A tryptophan on a helix of general stress protein 26, from Bacilli, marks the site that this nanobody addresses. Neighbouring strands, a charged helix and short loops complete the surface. All structures and outcomes here come from computation, and none is an experimental measurement.

Target sequence: MDALQTAKQILDHSNVGTMATVYKGKPHSRYMTFFHDELTLYTATSKDTDKVDELQNNPYTHILIGYDGDGVGDTYLEILGETTVSDDESMKEKVWNEKLEGWFEGPDDPKLVILKISPQSMRVMNKKGQAPQEVTL

Starting nanobody: EVQLVESGGGLVQAGGSLRLSCVASGIDIEEDMVAWYRQPPGNERDWVATILRGETKYADSVKGRFTVSRDNAKNTLYLQMNSLEPEDTATYYCWDFDVQIWGQGTLVTVSS

The predicted pose of the binder on its target:
């Protein structure tokens, strides 16, 4: 299976990854839940968070996704991305559920934002017996 | 591992008070969107209280009786519950919006 097919499989089966941002020249990371369209990643959050402020100052992010703690051969993706803060209503409707009613006034609440991560580079990591493999974007 | 652990539940008489704690591991309570929910017996989970950047919101049923707060140094979210009523009987949970995980819950039983 080539690197592109492996990357799509990882994104299809793994929703939680780390997302690094830059704050005053230093890394700041947290776990996020992602969904994807092809190789573009998306995640929902509030406009009123540090991660959004940091991404509006420096849009570059670094993501690790797919590692389950199993060690050797537990294949994951490394992604360098450029982030856009989006208020796309169709994407906000897609992520909406009743648990969010305590945070937002509805799926069209302007505080609910989608972080769109456009990959700049992507590598398949930790594939048994192989060096890191670049994914053709 | 990413984890939310609730504690402080128990049996209390109507009119009494309890303070619940939600200790977070693997996430930053100041960064992530973490809130209190509850599940009454035989019912769905309902939102209770949210705090984000120091601003608080409450479900109408608990306004004036419950106070949400956090201690960033201890990575802990609190729910102070006063003037408890039998209708407050539920399992209380934390939920992290960013990673979409629940804690295991802590049971509160309010007797009349």
């Amino acid at each position: 299976m080539d690197a592109l097919q492996t990357a799509k499989q990882i994104l299809d089966h793994s929703n939680v990854g780390t997302m690094a941002t830059v704050y005053k020249g230093k890394p700041h990371s947290r776990y996020m839940t992602f969904f994807h369209d092809e190789l573009t990643l998306y995640t929902a959050t509030s406009k009123d968070t540090d991660k959004v402020d940091e991404l509006q100052n420096n849009p570059y992010t670094h993501i690790l996704i797919g590692y389950d703690g199993d060690g050797v051969g537990d294949t994951y993706l490394e992604i360098l991305g450029e982030t856009t803060v989006s208020d796309d209503e169709s994407m906000k409707e897609k992520v909406w559920n009743e648990k969010l009613e305590g945070w937002f006034e509805g799926p069209d609440d302007p505080k609910l934002v989608i972080l769109k991560i456009s990959p700049q580079s992507m590598r398949v990591m930790n594939k048994k017996g192989q060096a890191p493999q670049e994914v053709t974007l | 591992e990413v984890q939310l652990v609730e504690s402080g539940g128990g049996l209390v008489q109507a009119g009494g008070s309890l303070r619940l704690s939600c200790v977070a591991s693997g996430i930053d309570i100041e960064e992530d969107m973490v809130a209190w929910y509850r599940q009454p017996p035989g019912n769905e989970r309902d939102w209770v209280a949210t705090i984000l950047r120091g601003e608080t919101k409450y479900a109408d049923s608990v306004k004036g009786r419950f106070t949400v707060s956090r201690d960033n140094a201890k990575n802990t979210l609190y729910l102070q519950m006063n003037s408890l009523e039998p209708e407050d009987t539920a399992t209380y949970y934390c939920w992290d919006f960013d990673v979409q995980i629940w804690g295991q819950g802590t049971l509160v039983t309010v007797s009349s």

Numbering runs sequentially along each chain, without an antibody scheme. Every change is to the binder, and each variant is compared with the working design, the best so far. At the start, the binder's CDR1 and CDR2 lie against the target's Trp103 and its stretch from Asp48 to Lys51, while CDR3 reaches the strand around target Thr33.

## Variant 1: position 52

The change is leucine 52 to proline, at a CDR2 residue that rests against the target's Trp103. It is predicted to weaken binding sharply, and no reliable bound arrangement emerges. Proline restricts the backbone and cannot donate a backbone hydrogen bond, so it may distort the loop.

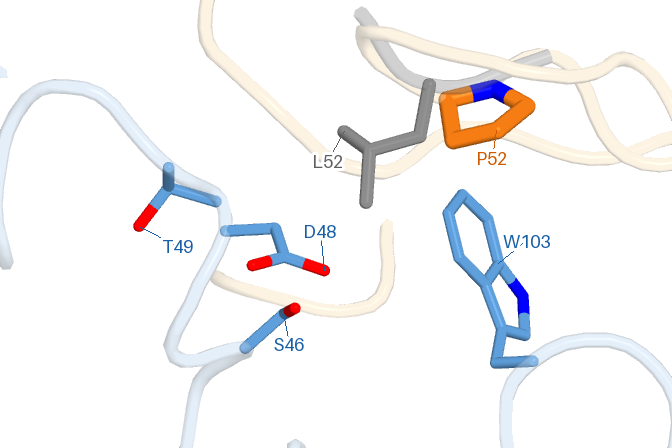
Leucine 52 to proline, with the old side chain gray, the new one orange, and target Ser46, Asp48, Thr49 and Trp103 blue. Each close-up shows one of several predicted models, with close polar atoms joined by dashes; a bond that most other predictions lack is treated as absent in the text.

## Variant 2: positions 32, 53 and 95

This variant combines aspartate 32 to glutamate, arginine 53 to proline and tryptophan 95 to methionine. Asp32 in CDR1 grazes the target's Arg30 and Tyr31. Arg53 in CDR2 hydrogen bonds to the backbone of target Asp48 and Thr49 and forms salt bridges with Asp50 and Asp53. Trp95 in CDR3 lies on target Lys99 and Leu100.

The modelled interface deteriorates. Glu32 has no lasting contact, Pro53 keeps only its packing on target Thr49, and Met95 shifts to target Trp103. Losing a positive charge beside an acidic patch is a plausible cost, though the changes cannot be separated.

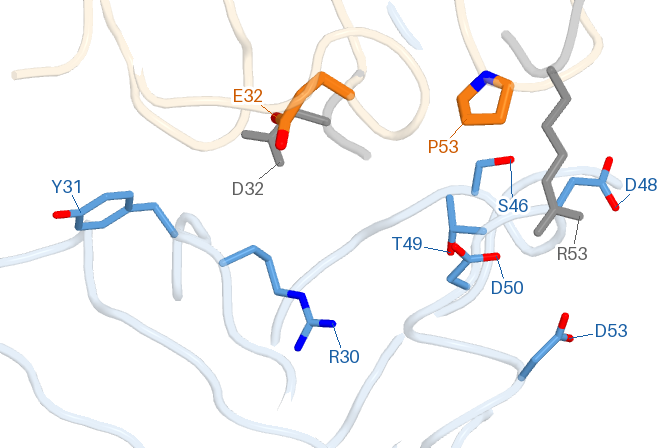
Arginine 53 to proline and aspartate 32 to glutamate, with target Arg30, Tyr31, Thr49, Asp50 and Asp53.

## Variant 3: positions 53 and 98

Arginine 53 to lysine, facing that acidic patch, comes with aspartate 98 to threonine. Asp98 in CDR3 packs on the target's Met32, pairs backbone to backbone with Thr33 and forms a salt bridge with Lys51. The variant scores far below the working design and cannot be placed with confidence. Keeping a positive charge at 53 is not enough here, although either change could be responsible.

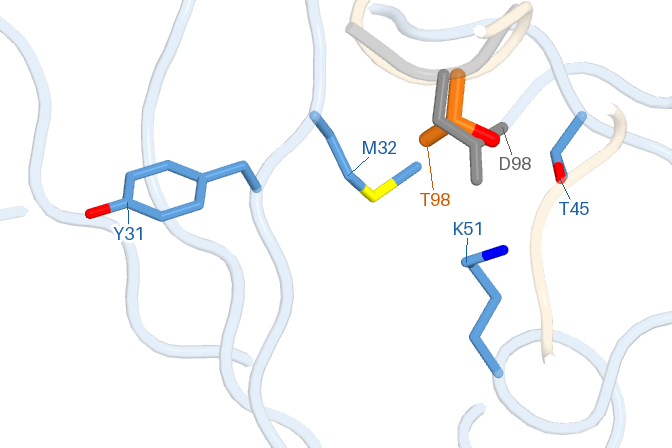
Aspartate 98 to threonine, with target Tyr31, Met32, Thr45 and Lys51.

## Variant 4: positions 52 and 53

Leucine 52 to valine shortens the side chain on target Trp103, and arginine 53 to tyrosine replaces the partner of target Asp50 and Asp53. Together they are predicted to diminish binding greatly, leaving the docking uncertain. Branching close to the backbone may disturb CDR2, and tyrosine cannot form salt bridges.

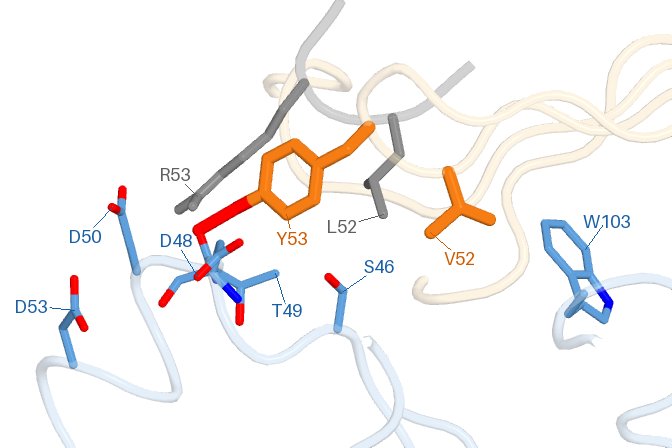
Leucine 52 to valine and arginine 53 to tyrosine, with target Thr49, Asp50, Asp53 and Trp103.

## Variant 5: positions 28, 35 and 99

The changes are aspartate 28 to histidine, alanine 35 to leucine and valine 99 to methionine. In CDR1, Asp28 has no stable contact and Ala35 sits against target Trp103. Val99 in CDR3 packs on target Tyr31 and hydrogen bonds to Thr33 through its backbone.

The modelled interface deteriorates badly. His28 stays clear of the target, Met99 adds packing on target Val16 and Met32, and Leu35 only brushes Trp103. The space beside the tryptophan may be too tight for leucine, but that change is not tested alone.

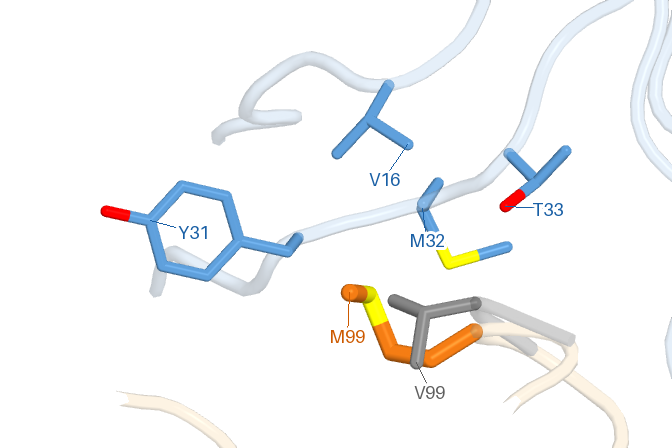
Valine 99 to methionine, with target Val16, Tyr31, Met32 and Thr33.

## Variant 6: position 98

Aspartate 98 to phenylalanine alters the residue that meets target Met32, Thr33 and Lys51. Predicted binding weakens by a wide margin. Phe98 packs on target Met32, Thr45 and Thr49, but the hydrogen bonds to Thr33 and the salt bridge are gone. The bulky ring probably pushes the CDR3 backbone away from the target's strand.

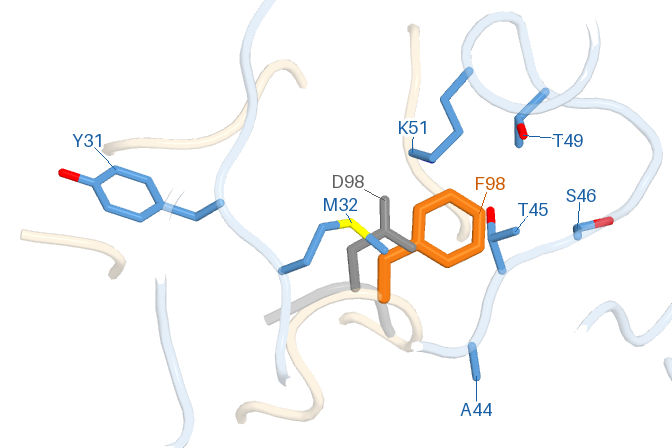
Aspartate 98 to phenylalanine, with target Met32, Thr45, Thr49 and Lys51.

## Variant 7: positions 33 and 53

Methionine 33 to leucine is paired with arginine 53 to glutamate. Met33 in CDR1 stretches across the target's Thr45, Ser46, Thr49, Trp103 and Phe104, while Arg53 serves the acidic patch. The pair scores well below the working design. Leu33 reaches only the aromatic residues, and Glu53 brings a negative charge close to target Asp50. Repulsion and reduced packing may both contribute.

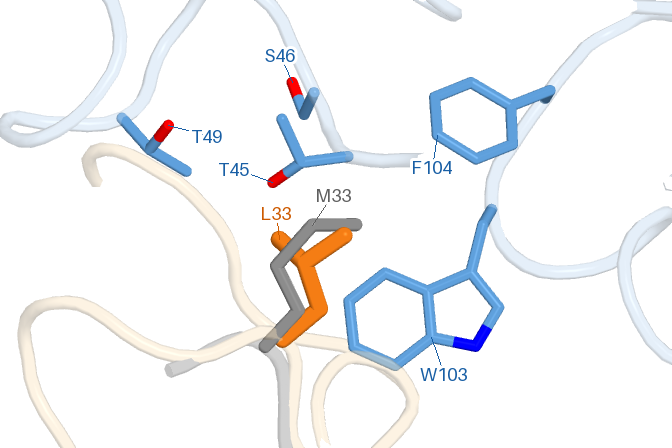
Methionine 33 to leucine, with target Thr45, Ser46, Thr49, Trp103 and Phe104.

## Variant 8: positions 27 and 50

Isoleucine 27 to tyrosine accompanies threonine 50 to serine. Ile27 in CDR1 makes no consistent contact, while Thr50 in CDR2 hydrogen bonds to the backbone of target Gly102 and packs on Trp103.

The variant is predicted to boost binding and becomes the working design. Tyr27 lies against target Tyr31. Ser50 keeps its predecessor's contacts and also packs on Gly102, and the binder's Glu31 gains a hydrogen bond to the backbone of target Asp50. The new aromatic contact, a closer fit without threonine's methyl group, or both could explain the gain.

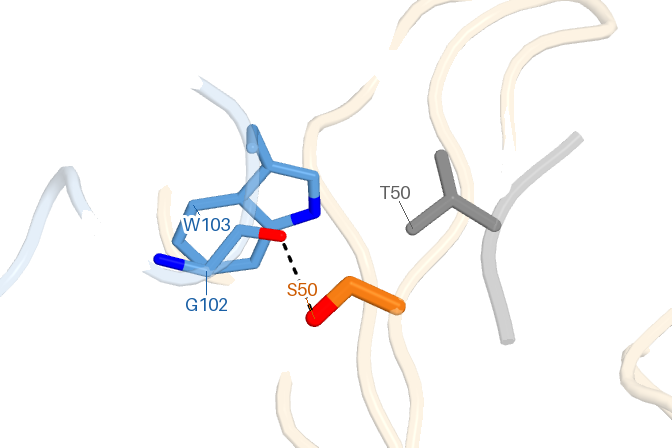
Threonine 50 to serine, with target Gly102 and Trp103.

## Variant 9: positions 97, 99 and 100

CDR3 receives phenylalanine 97 to tyrosine, valine 99 to alanine and glutamine 100 to aspartate. In the working design, Phe97 packs on the target's Thr33, Lys99, Leu100 and Trp103, with a backbone hydrogen bond to Thr33. Val99 now just skims target Val16, Tyr31 and Thr33, while Gln100 packs on Val16 and Thr33 and hydrogen bonds to the latter.

The modelled interface improves, and all three changes carry forward. Tyr97 keeps the backbone bond and the packing on the helix, while Ala99 and Asp100 touch only lightly. The binder's Trp95 gains packing on target Lys99 and Trp103, and Leu52 leaves Trp103. Smaller side chains may let the loop settle differently, but no single change can be credited.

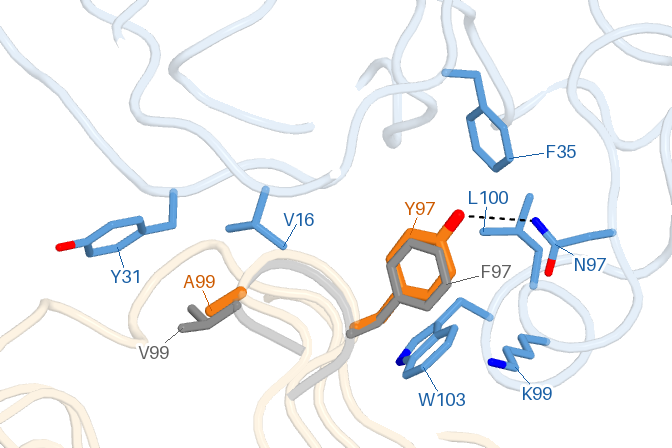
Phenylalanine 97 to tyrosine and valine 99 to alanine, with target Val16, Tyr31, Lys99, Leu100 and Trp103.

## Variant 10: position 29

Isoleucine 29 to leucine alters a CDR1 residue with no regular target contact. This is predicted to strengthen binding, so it joins the working design. Leu29 also stays off the target, but the binder's Glu30 now hydrogen bonds to target His28, Glu31 packs on target Lys51, and Arg53 packs on target Thr49. The effect is probably indirect, through the shape of CDR1.

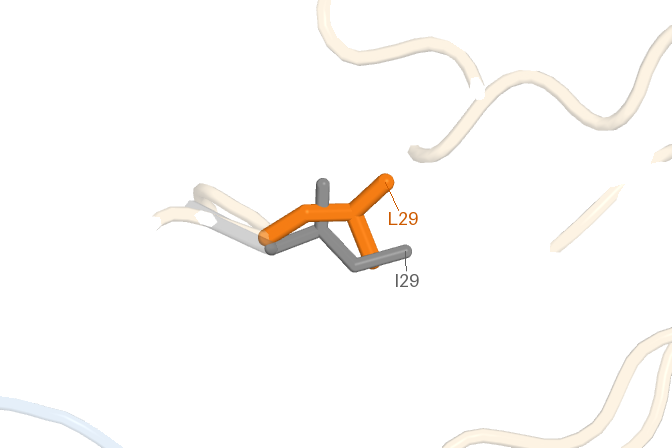
Isoleucine 29 to leucine, with no target residue near enough to be drawn.

## Variant 11: positions 33 and 98

Here methionine 33 to glutamine joins aspartate 98 to glycine. Met33 rests on target Trp103 and Phe104, and Asp98 still meets target Met32 and Thr33, now without its salt bridge. The variant scores far below the working design, with no dependable complex. A polar amide may suit the aromatic patch poorly, and glycine may leave CDR3 too flexible to pair with the strand.

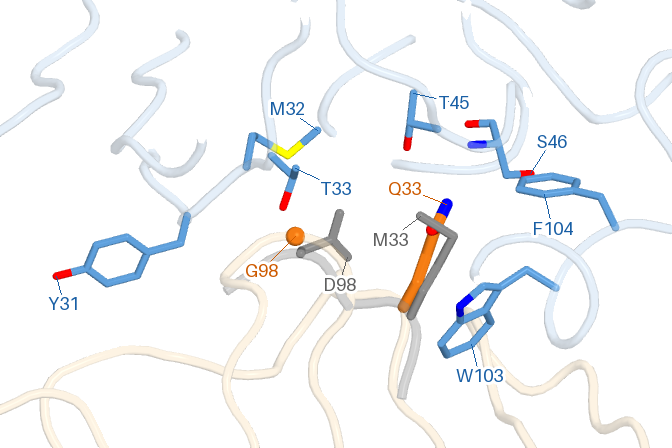
Methionine 33 to glutamine and aspartate 98 to glycine, with target Met32, Thr33, Trp103 and Phe104.

## Variant 12: positions 31 and 100

The changes are glutamate 31 to threonine and aspartate 100 to tryptophan. Glu31 in CDR1 packs along the target's Thr49, Asp50 and Lys51, hydrogen bonds to the backbone of the latter two and forms a salt bridge with Lys51. Asp100 grazes target Val16 and Thr33.

The pair is predicted to diminish binding heavily. Trp100 packs on target Thr33, but Thr31 scarcely reaches Lys51, and the bond from binder Glu30 to target His28 disappears. Threonine seems to lack the length and charge for glutamate's role, though the tryptophan may also interfere.

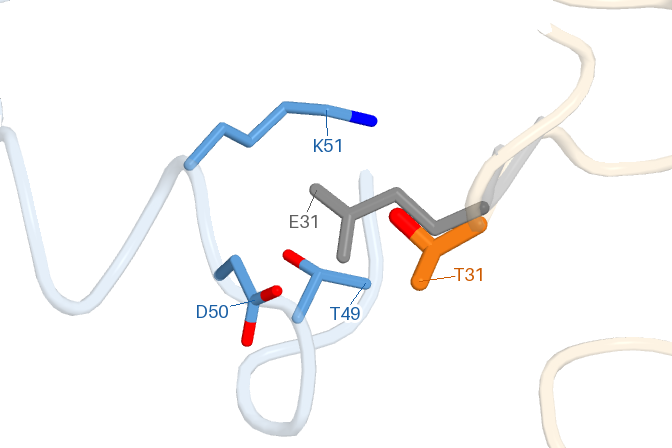
Glutamate 31 to threonine, with target Thr49, Asp50 and Lys51.

## Variant 13: position 57

Lysine 57 to tyrosine replaces a CDR2 residue that hydrogen bonds to the backbone of target Glu101, lies on Trp103 and forms a salt bridge with Glu105. The modelled interface deteriorates. Tyr57 stays on Trp103 and hydrogen bonds to target Lys111, but lysine's polar contacts are lost, as is the salt bridge from binder Glu55 to Lys111. This end of the helix appears to prefer a flexible, positive side chain.

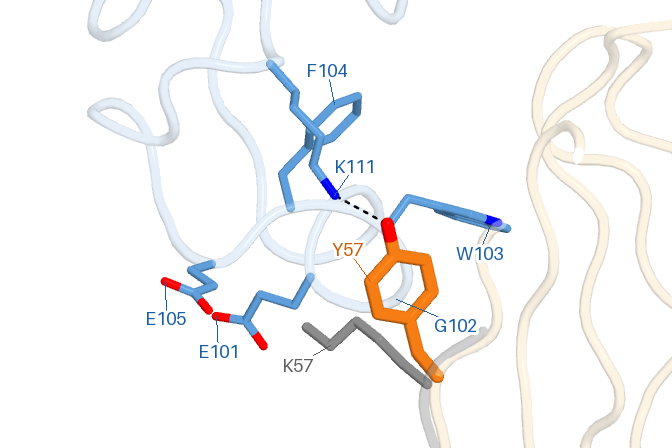
Lysine 57 to tyrosine, with target Glu101, Trp103, Glu105 and Lys111.

## Variant 14: positions 50 and 53

Serine 50 to tryptophan comes with arginine 53 to tyrosine. Ser50 fits against target Gly102 and Trp103, while Arg53 packs on target Thr49 and pairs with Asp50. Binding is predicted to weaken severely, and the nanobody finds no convincing placement. Tryptophan probably overfills the serine's space, but Tyr53 also appears in variant 4, which fares similarly.

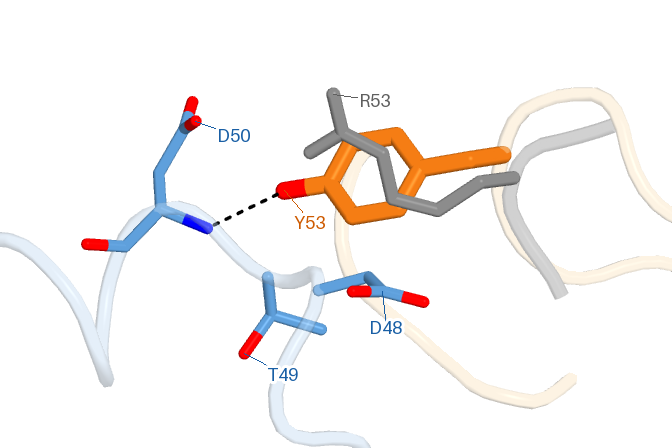
Arginine 53 to tyrosine, with target Asp48, Thr49 and Asp50.

## Variant 15: positions 55 and 98

Glutamate 55 to tyrosine is combined with aspartate 98 to glutamate. Glu55 in CDR2 forms a salt bridge with target Lys111 while sitting near the like-charged Asp48, and Asp98 lies along target Met32 and Thr33.

The variant scores below the working design. Tyr55 packs on target Trp103 and Lys111 and hydrogen bonds to Glu105, while Glu98 keeps the strand contacts and adds a salt bridge with target Lys51. However, binder Lys57 loses its packing on Trp103, and binder Glu31 its packing on Lys51. The newcomers may be displacing useful neighbours, though the contacts give no clear explanation.

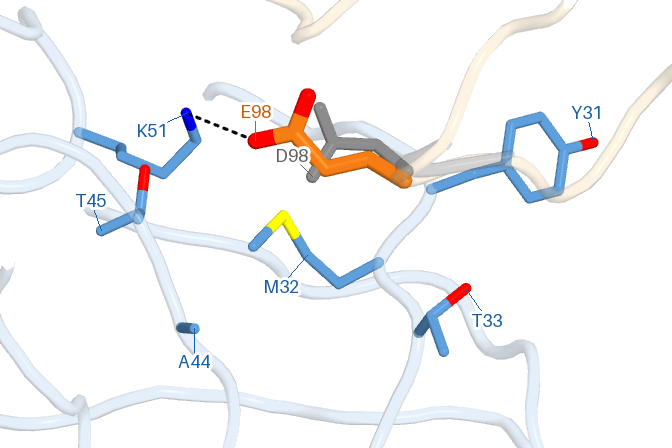
Aspartate 98 to glutamate, with target Met32, Thr33 and Lys51.

## Variant 16: position 31

Glutamate 31 to tyrosine changes the residue that engages target Thr49, Asp50 and Lys51. The modelled interface deteriorates steeply. Tyr31 gives up those contacts to pack on target His28, which loses its hydrogen bond with binder Glu30. Read with variant 12, this suggests that the carboxylate anchors CDR1 despite the nearby negative charge of Asp50.

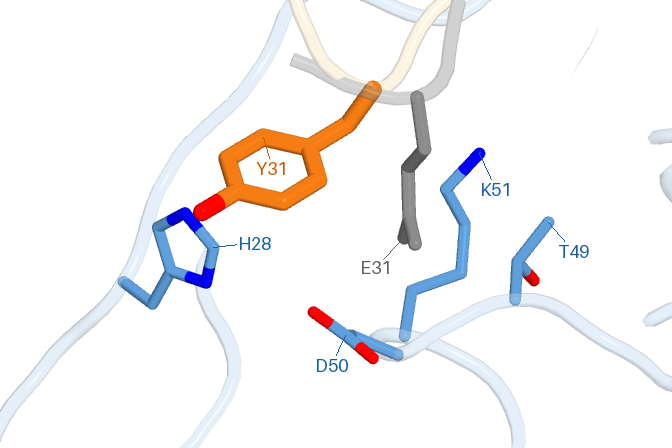
Glutamate 31 to tyrosine, with target His28, Thr49, Asp50 and Lys51.

## Variant 17: positions 34, 50 and 54

This variant makes valine 34 to isoleucine, serine 50 to threonine and glycine 54 to aspartate. Val34 in CDR1 hydrogen bonds through its backbone to target Trp103, Ser50 meets target Gly102 and Trp103, and Gly54 in CDR2 has no persistent contact. The combination is predicted to diminish binding. All three positions interact as before, so the contacts do not account for the drop. It is consistent with a preference for serine at 50 but does not establish one.

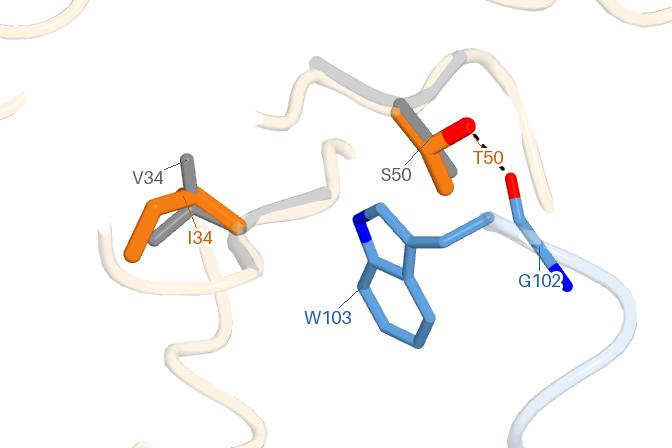
Serine 50 to threonine and valine 34 to isoleucine, with target Gly102 and Trp103.

## What the target wants

The best design is variant 10, which carries Tyr27, Leu29, Ser50, Tyr97, Ala99 and Asp100. It scores far above the starting nanobody, and its interface is predicted with confidence.

Final sequence: EVQLVESGGGLVQAGGSLRLSCVASGYDLEEDMVAWYRQPPGNERDWVASILRGETKYADSVKGRFTVSRDNAKNTLYLQMNSLEPEDTATYYCWDYDADIWGQGTLVTVSS

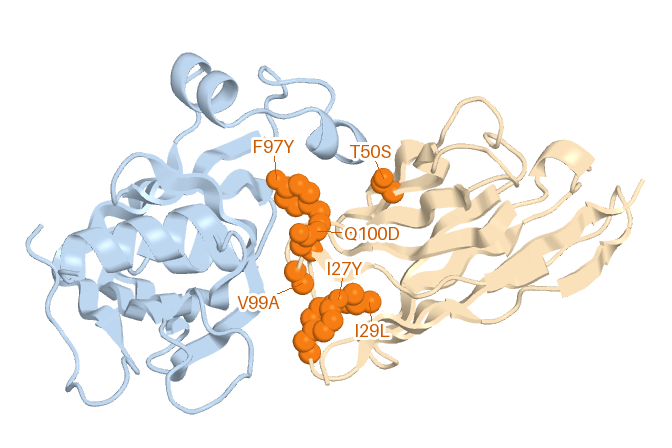
The final complex, with the target pale blue, the binder pale orange and the side chains that differ from the start as orange spheres.

The predictions favor a close fit around the target's Trp103. The binder supplies it with flexible, hydrophobic Met33, small Ala35 and Ser50, aromatic Trp95 and Tyr97, and backbone hydrogen bonds from Val34 and Ile51. Along the target's strand, they favor keeping binder Asp98 paired with Thr33. Binder Tyr27 and Ala99 cover target Tyr31, although both arrive alongside other changes.

Around this core, the predictions favor complementary charges: binder Glu31 for target Lys51, Lys57 for target Glu105, and Arg53 for target Asp50. Single changes support the first two, while Arg53 is only ever replaced in combination. Loop shape also seems to matter, since leucine at binder position 29 helps without touching the target.

The clearest things to avoid in the modelled binder are proline at 52, phenylalanine at 98 and tyrosine at 31 or 57. Bulk at 35 or 50 is suspect on weaker evidence. Across these variants, new packing seldom makes up for losing a well-placed hydrogen bond or salt bridge.